# A nanobody against a bacterial urease accessory protein

The target, a bacterial urease accessory protein: MGGDNLSATFSPELADLTIYVIDVAEGEKIPRKGGPGITHSDLLVINKIDLAPYVGASLEVMEADTAKMRPVKPYVFTNLKEKVGLETIIDFIIDKGMLRR

The starting nanobody: QVQLVESGGGLVQPGGSLRLSCAASGFRFIIYYMNWVRQPPGKGLEWVSGISSYSKTATYADSVEGRFTIIRDNDKKMVYLQMTSLKTEDTAVYYCARERLGFGPDNIDDLDVEGQGTQVTVSS

Folding the sequences together gives this model.
């Protein structure tokens, strides 16, 4: 019942990237429960941030928990339906996926 | 279009205080980690401080910890740097910067420096 794991292998000039997507509507506690997607993915996407007030989730708590579980790995808050934060994901794929050999 | 406008710099004596401001527009401010970086005369950019988006967790370079405070106001889309106990080595152009690649590695090359900066000069 966690998030989605997206792995991509592009051309030989590109690195494999793991982008793990969680949905705020699935619950505030997902980051603190950990797991490989939370702790080891190359990018964590915390999506559907607009739903936080409707499900009683605190984005402040989710960010604090995420930062503890991922002290050196990036995360981004998004609403992908409305393209909020999408540019960060695209830039991440370009910079980290295309610049690796 | 991302815009970051820095202000509040000036000439101050050693031991003095300044508060820098950064006005952000053209992007969804609240979801981004925000940073202050500085460029001392004749040197490259160095990271000063950063603050997370929702939890407002602040971090500082060793050289400024205890003297500088980063603050963000998500409603006004503002970032501030309260500087106290200023030293001559704090002389620099100060920029605010948006984290480009999500919250992650301490890499100054991953920061968006968009504004003109604000000059801080600490001199007798």

Residues are numbered sequentially along each chain, not by an antibody scheme. All structures and binding effects here are inferred by computation, not measured.

The site spans a target helix carrying Leu59 and Glu63, a strand carrying Tyr75 and Phe77, and the stretch from Val84 to Asp95. The nanobody's Ser53, Tyr54 and Ser55 hydrogen-bond to Glu63, while its Ile31, Tyr54 and Phe103 gather around Phe77. Its Arg98 and Arg100 form salt bridges with target Glu87 and Asp95. Each design is made from the running best, initially the starting nanobody, and compared with it.

## The long loop and its neighbors

The first design changes Ser55 to Arg and, in the nanobody's long third binding loop, Phe103 to Trp and Asp110 to Glu. Ser55 bonds to target Glu63, Phe103 lies against Tyr75 and Phe77, and Asp110 sits near the like-charged Asp95. The design ranks far worse, and no reliable pose emerges. All three side chains grow, so crowding is plausible, but none can be singled out.

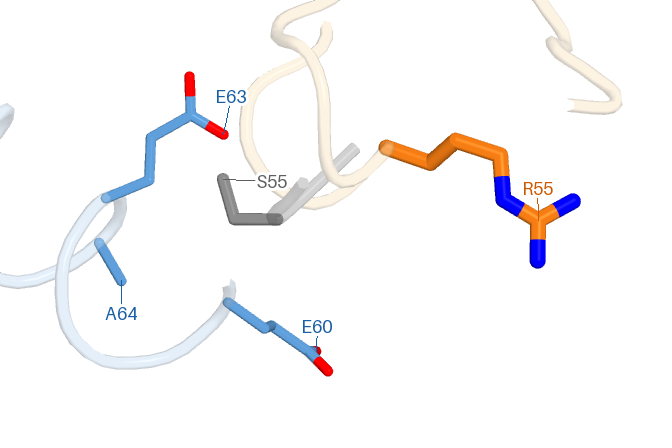
Ser55 to Arg, overlaid on the earlier pose, with the old side chain gray, the new one orange and target Glu60, Glu63 and Ala64 blue. Dashes in these pictures mark polar contacts in a single prediction; the text counts only contacts that most of the models share.

Next comes Asp106 to Gly, at a loop position without lasting target contact. It scores above the start and becomes the running best. Gly106 makes no steady contact either, but the nanobody's Phe103 now rests against target Pro74. Glycine may let the loop settle differently, or removing a negative charge may help near an acidic surface.

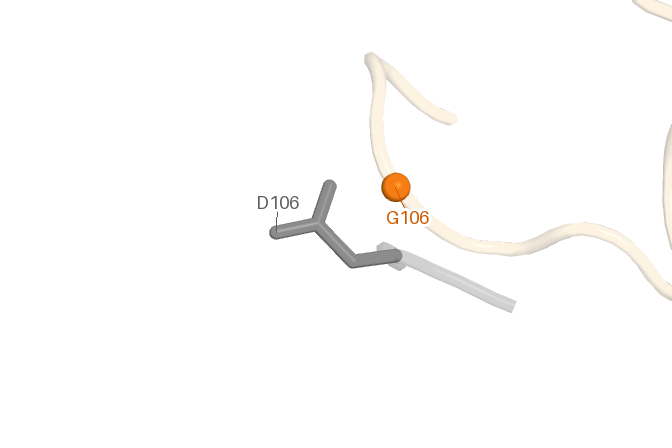
Asp106 to Gly, with no target residue near enough to draw.

Ser53 to Ala, Arg100 to Lys and Asp110 to Asn come together. In the running best, Ser53 bonds to target Glu63, while Arg100 and Asp110 form salt bridges with Asp95 and Lys96. The combination scores far below it. Ala53 keeps only the backbone bond, Lys100 merely grazes target Thr88, and Asn110 has no steady partner. Losing both salt bridges with little in return may explain the drop.

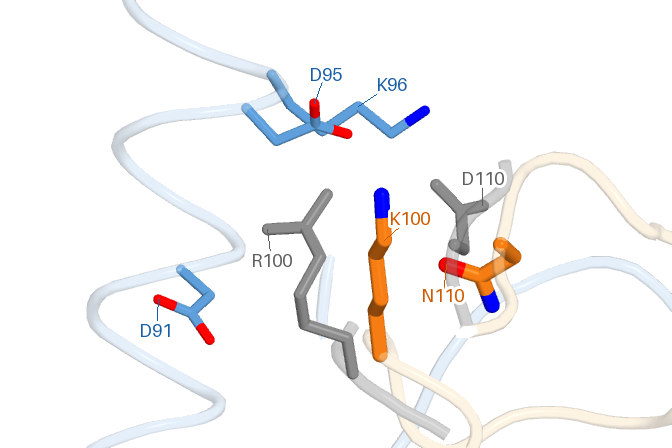
Arg100 to Lys and Asp110 to Asn, beside target Asp91, Asp95 and Lys96.

Another design combines Ser53 to Gln, Tyr54 to Trp and Gly102 to Ala. Ser53 and Tyr54 bond to target Glu63, Tyr54 also covers Leu59, Glu60 and Phe77, and Gly102 pairs with the backbone of Tyr75. This is predicted to be strongly deleterious. The larger residues keep the backbone bonds and add packing, but nanobody Ile31 leaves target Phe77, and Leu101 shifts from target Asp91 and Asp95 to Phe92. The added bulk may displace neighboring parts of the interface.

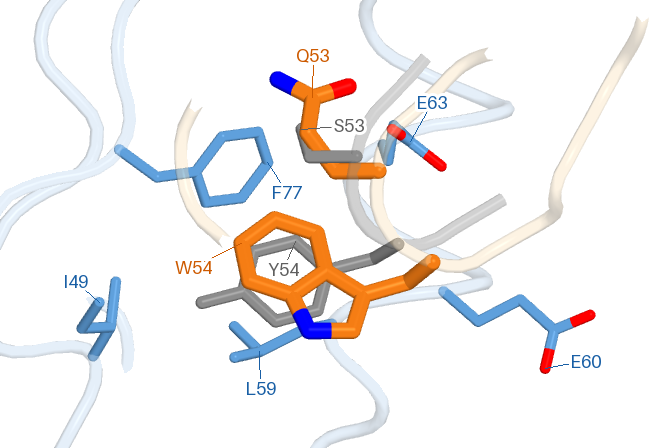
Tyr54 to Trp and Ser53 to Gln, with target Ile49, Leu59, Glu60, Glu63 and Phe77.

Phe103 to Ser, on its own, replaces a ring that lies against target Pro74 and Lys96. The design ranks far worse. Serine only brushes Pro74, and other contacts rearrange, with nanobody Arg98 losing its salt bridge to Glu87. A small polar side chain probably cannot replace the broad surface that an aromatic ring offers proline.

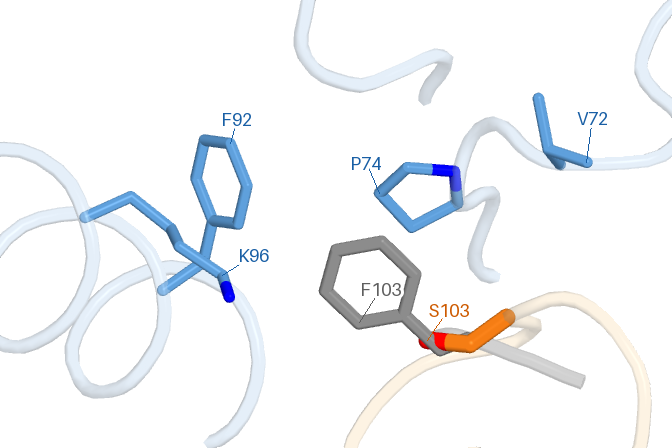
Phe103 to Ser, among target Val72, Pro74, Phe92 and Lys96.

## Around the Glu63 helix

The next mutations are Arg28 to Thr, Tyr54 to Ile and Gly104 to Ser. Arg28 touches target Val84, Tyr54 covers Leu59, Glu60 and Phe77, and Gly104 has no steady contact. The result is far inferior by the score. Thr28 and Ile54 keep the same partners and Ser104 gains none, so the contacts do not explain the loss.

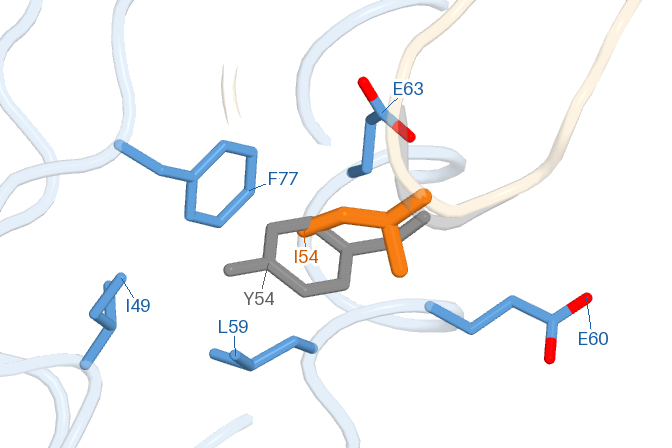
Tyr54 to Ile, facing target Ile49, Leu59, Glu60, Glu63 and Phe77.

Tyr54 to Leu changes only the residue over target Leu59, Glu60 and Phe77. It scores far below the running best, and the nanobody cannot be placed with confidence. Hydrophobicity alone seems insufficient here: the patch probably suits the shape and reach of tyrosine.

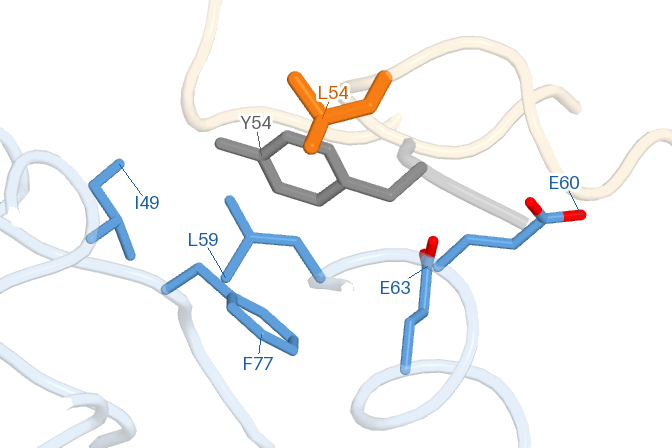
Tyr54 to Leu, with target Ile49, Leu59, Glu60, Glu63 and Phe77.

Ser55 to Lys alters the neighbor, which nestles against target Glu60, Glu63 and Ala64 and bonds to Glu63 through both backbone and side chain. The mutation is predicted to be strongly deleterious, with no dependable pose. Although lysine complements the glutamates in charge, there is probably too little room for it against the helix, and the serine hydroxyl is lost.

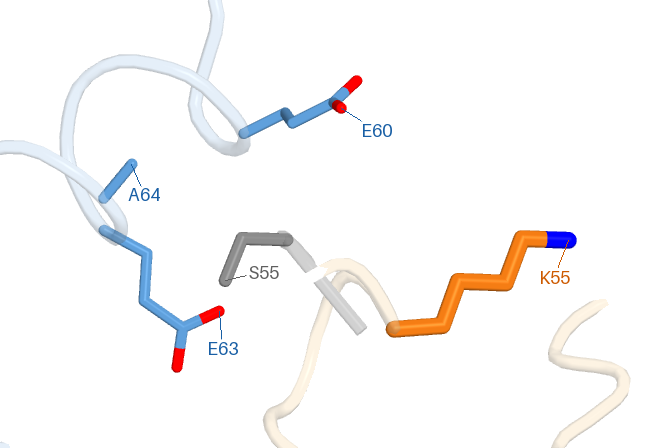
Ser55 to Lys, overlaid on the earlier pose beside target Glu60, Glu63 and Ala64.

Arg28 to Ser, Ser53 to Ala and Phe103 to Tyr affect separate patches: Arg28 meets target Val84, Ser53 bonds to Glu63, and Phe103 meets Pro74 and Lys96. The design ranks better, and all three mutations join Gly106 in the running best. Ser28 hardly reaches Val84, Ala53 retains the backbone bond, and Tyr103 preserves the ring's packing. No new contact accounts for the gain.

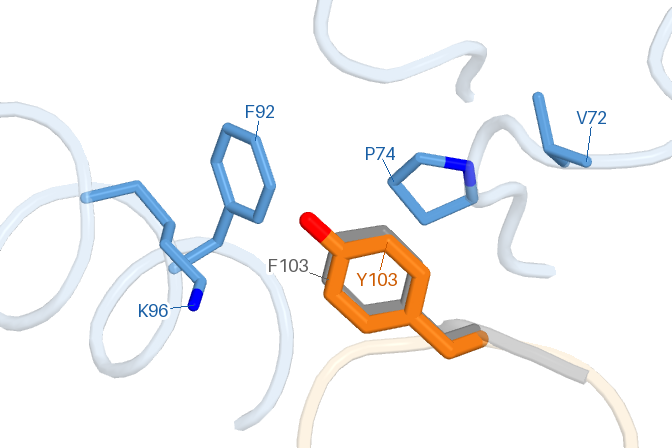
Phe103 to Tyr, among target Val72, Pro74, Phe92 and Lys96.

Ala53 to Ser reverses one of those mutations, at a residue that holds target Glu63 by a backbone bond alone. It is predicted to be about neutral, and Ala53 stays. Serine restores the side-chain hydrogen bond, which may only repay the cost of shedding water. The preceding gain therefore probably comes from position 28, position 103 or both.

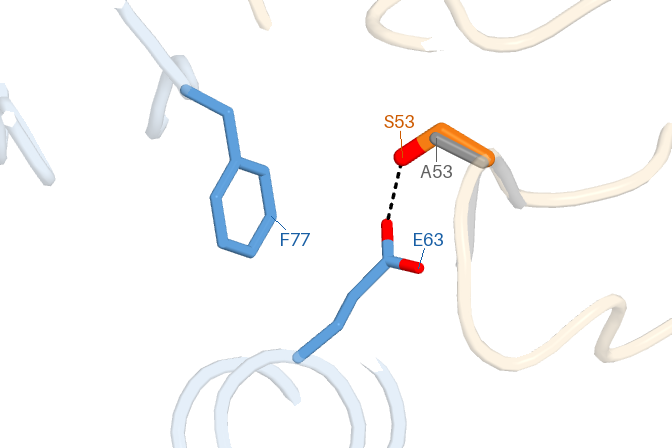
Ala53 to Ser, near target Glu63 and Phe77.

Ser28 to Arg is then combined with Tyr54 to Asn and Gly102 to Glu. Ser28 skims target Val84, Tyr54 lies on Leu59, Glu63 and Phe77, and Gly102 pairs with the Tyr75 backbone. This design ranks far worse and has no trustworthy pose. Losing the ring at 54 is a plausible cause, though a glutamate pressed against the target strand could also contribute.

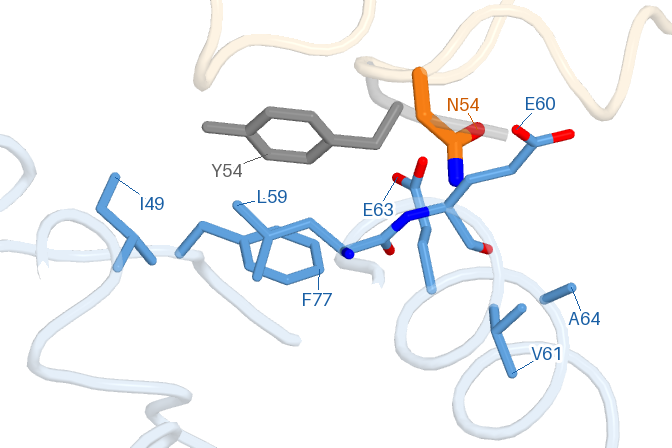
Tyr54 to Asn, overlaid on the earlier pose near target Leu59, Glu60, Glu63 and Phe77.

## The Asp95 side and the Val72 loop

The next design carries Tyr32 to Arg, Ser52 to Asn and Leu101 to Lys. Tyr32 bonds to target Glu87, Ser52 lightly touches Glu63 and Tyr75, and Leu101 rests on Asp91 and Asp95. It scores below the running best. Asn52 meets Glu63, and Arg32 and Lys101 form salt bridges with Glu87 and Asp95. However, the nanobody's Arg98 and Arg100 lose their bridges to those same residues, and Ser55 loses a bond to Glu63. The new charges appear to compete for partners already engaged.

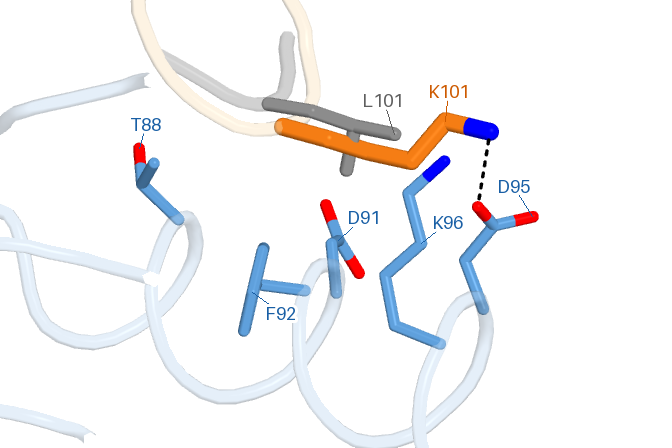
Leu101 to Lys, with target Thr88, Asp91, Phe92, Asp95 and Lys96.

Tyr33 to Arg, Gly104 to Arg and Asp110 to Asn follow. Tyr33 and Gly104 have no steady target contact, and Asp110 now lies near target Asp95. The design is superior by the score and becomes the running best. Arg104 makes a backbone-to-backbone hydrogen bond with target Val72, while Arg33 and Asn110 find no lasting partner. Nanobody Leu101 gains packing against Leu43 and Pro74, Tyr32 trades Glu87 for Thr88, and the Arg98 and Arg100 salt bridges disappear. Nonpolar packing, the backbone bond and reduced charge repulsion may outweigh those losses, though no single mutation can take the credit.

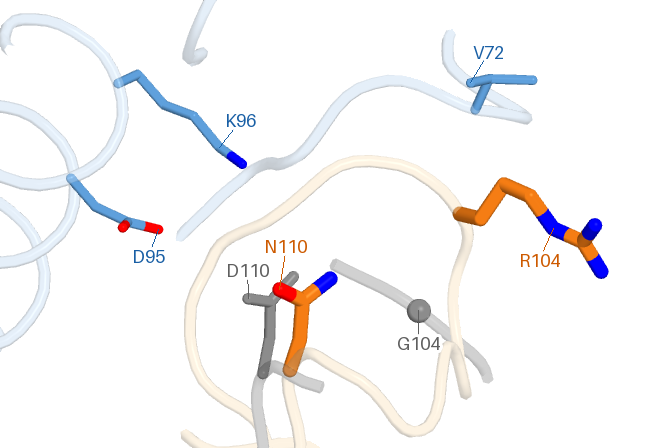
Asp110 to Asn and Gly104 to Arg, with target Val72, Asp95 and Lys96.

## The Glu63 and Asp42 contacts

Ser52 to Ala, Ser55 to Phe and Tyr103 to Asp are made together. Ser52 grazes target Glu63 and Tyr75, Ser55 sits against the Glu63 helix, and Tyr103 now bonds to Asp42 while lying along Val72, Lys73 and Pro74. The design scores far below the running best and yields no reliable pose. Phenylalanine may crowd the helix, and aspartate would bring a like charge toward Asp42.

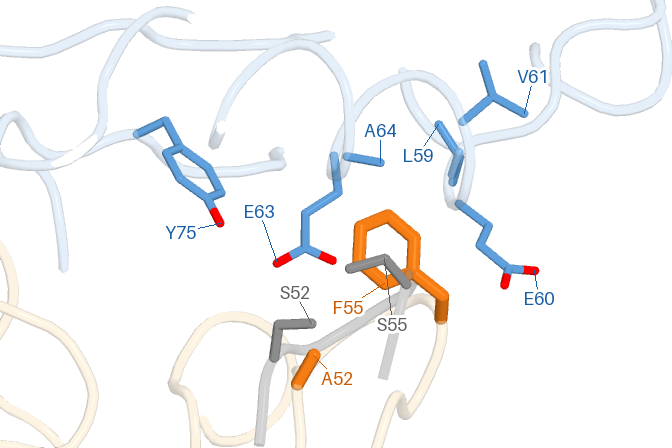
Ser55 to Phe and Ser52 to Ala, near target Glu60, Glu63, Ala64 and Tyr75.

The same residues, starting from the same contacts, are next changed as Ser52 to Asn, Ser55 to Arg and Tyr103 to Leu. This is predicted to be strongly deleterious, and the pose is again uncertain. Bulk at 55 and loss of the ring at 103 are both likely causes, given the earlier single mutations.

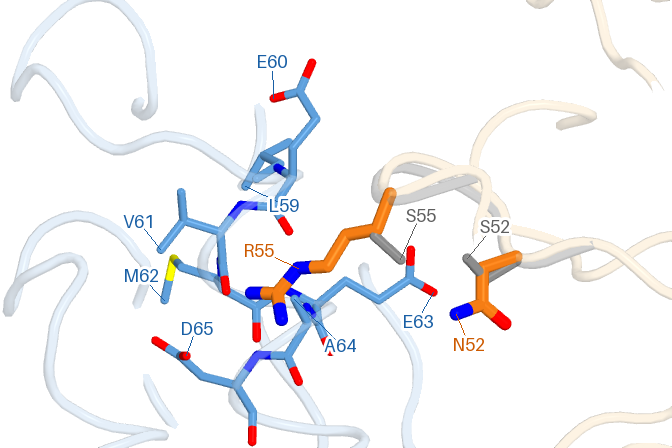
Ser55 to Arg and Ser52 to Asn, overlaid on the earlier pose along target Leu59 to Asp65.

Tyr103 to Met changes just the residue that bonds to target Asp42 and covers Val72, Lys73 and Pro74. It ranks far worse. Methionine makes only glancing contact with that loop and with Lys96, and the Asp42 bond is gone. A flexible chain apparently cannot stand in for the flat ring.

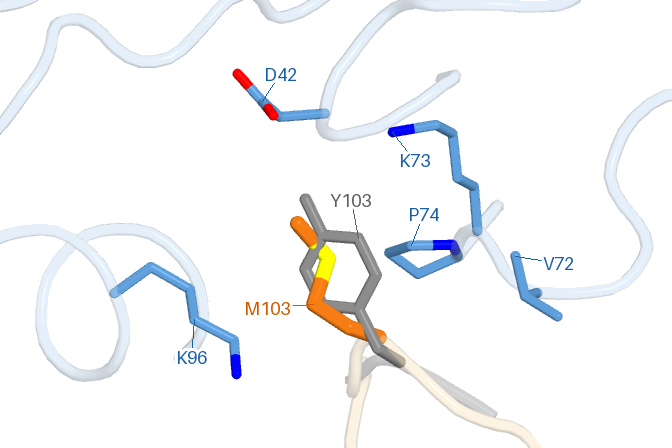
Tyr103 to Met, among target Asp42, Val72, Lys73, Pro74 and Lys96.

## The whole interface

The best design overall: QVQLVESGGGLVQPGGSLRLSCAASGFSFIIYRMNWVRQPPGKGLEWVSGISAYSKTATYADSVEGRFTIIRDNDKKMVYLQMTSLKTEDTAVYYCARERLGYRPGNIDNLDVEGQGTQVTVSS

It carries Arg28 to Ser, Tyr33 to Arg, Ser53 to Ala, Phe103 to Tyr, Gly104 to Arg, Asp106 to Gly and Asp110 to Asn. It ranks far better than the start, and its interface is predicted with confidence.

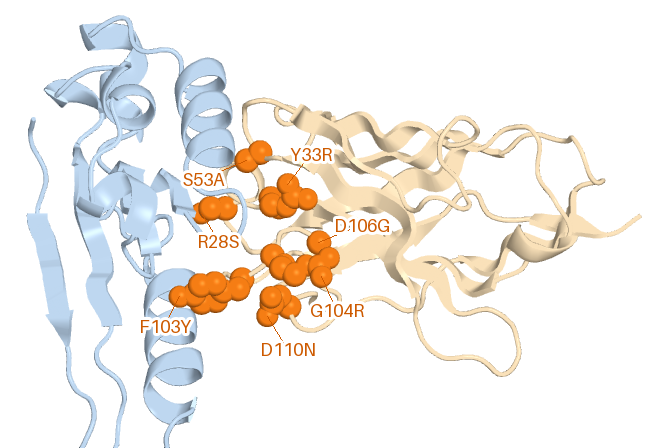
The final complex, with the target pale blue, the nanobody pale orange and side chains that differ from the start as orange spheres.

The predictions favor a binder with two aromatic anchors: Tyr54 over target Leu59 and Phe77, and a ring at 103 against Pro74, where tyrosine can also reach Asp42. They favor a small hydrogen-bonding serine at 55 against the Glu63 helix, while position 53 accepts alanine or serine. In the best model, nonpolar Ile31 covers target Phe77 and Val84, and Leu101 fills the patch around Leu43, Val76 and Phe92. The long loop benefits from glycine at 106, and its backbone bonds to target Val72 at position 104.

The predictions disfavor large residues at 55, replacing Tyr54, and nonaromatic residues at 103. They also give little reason to add salt bridges for their own sake, since close packing and backbone hydrogen bonds appear to matter more on this target.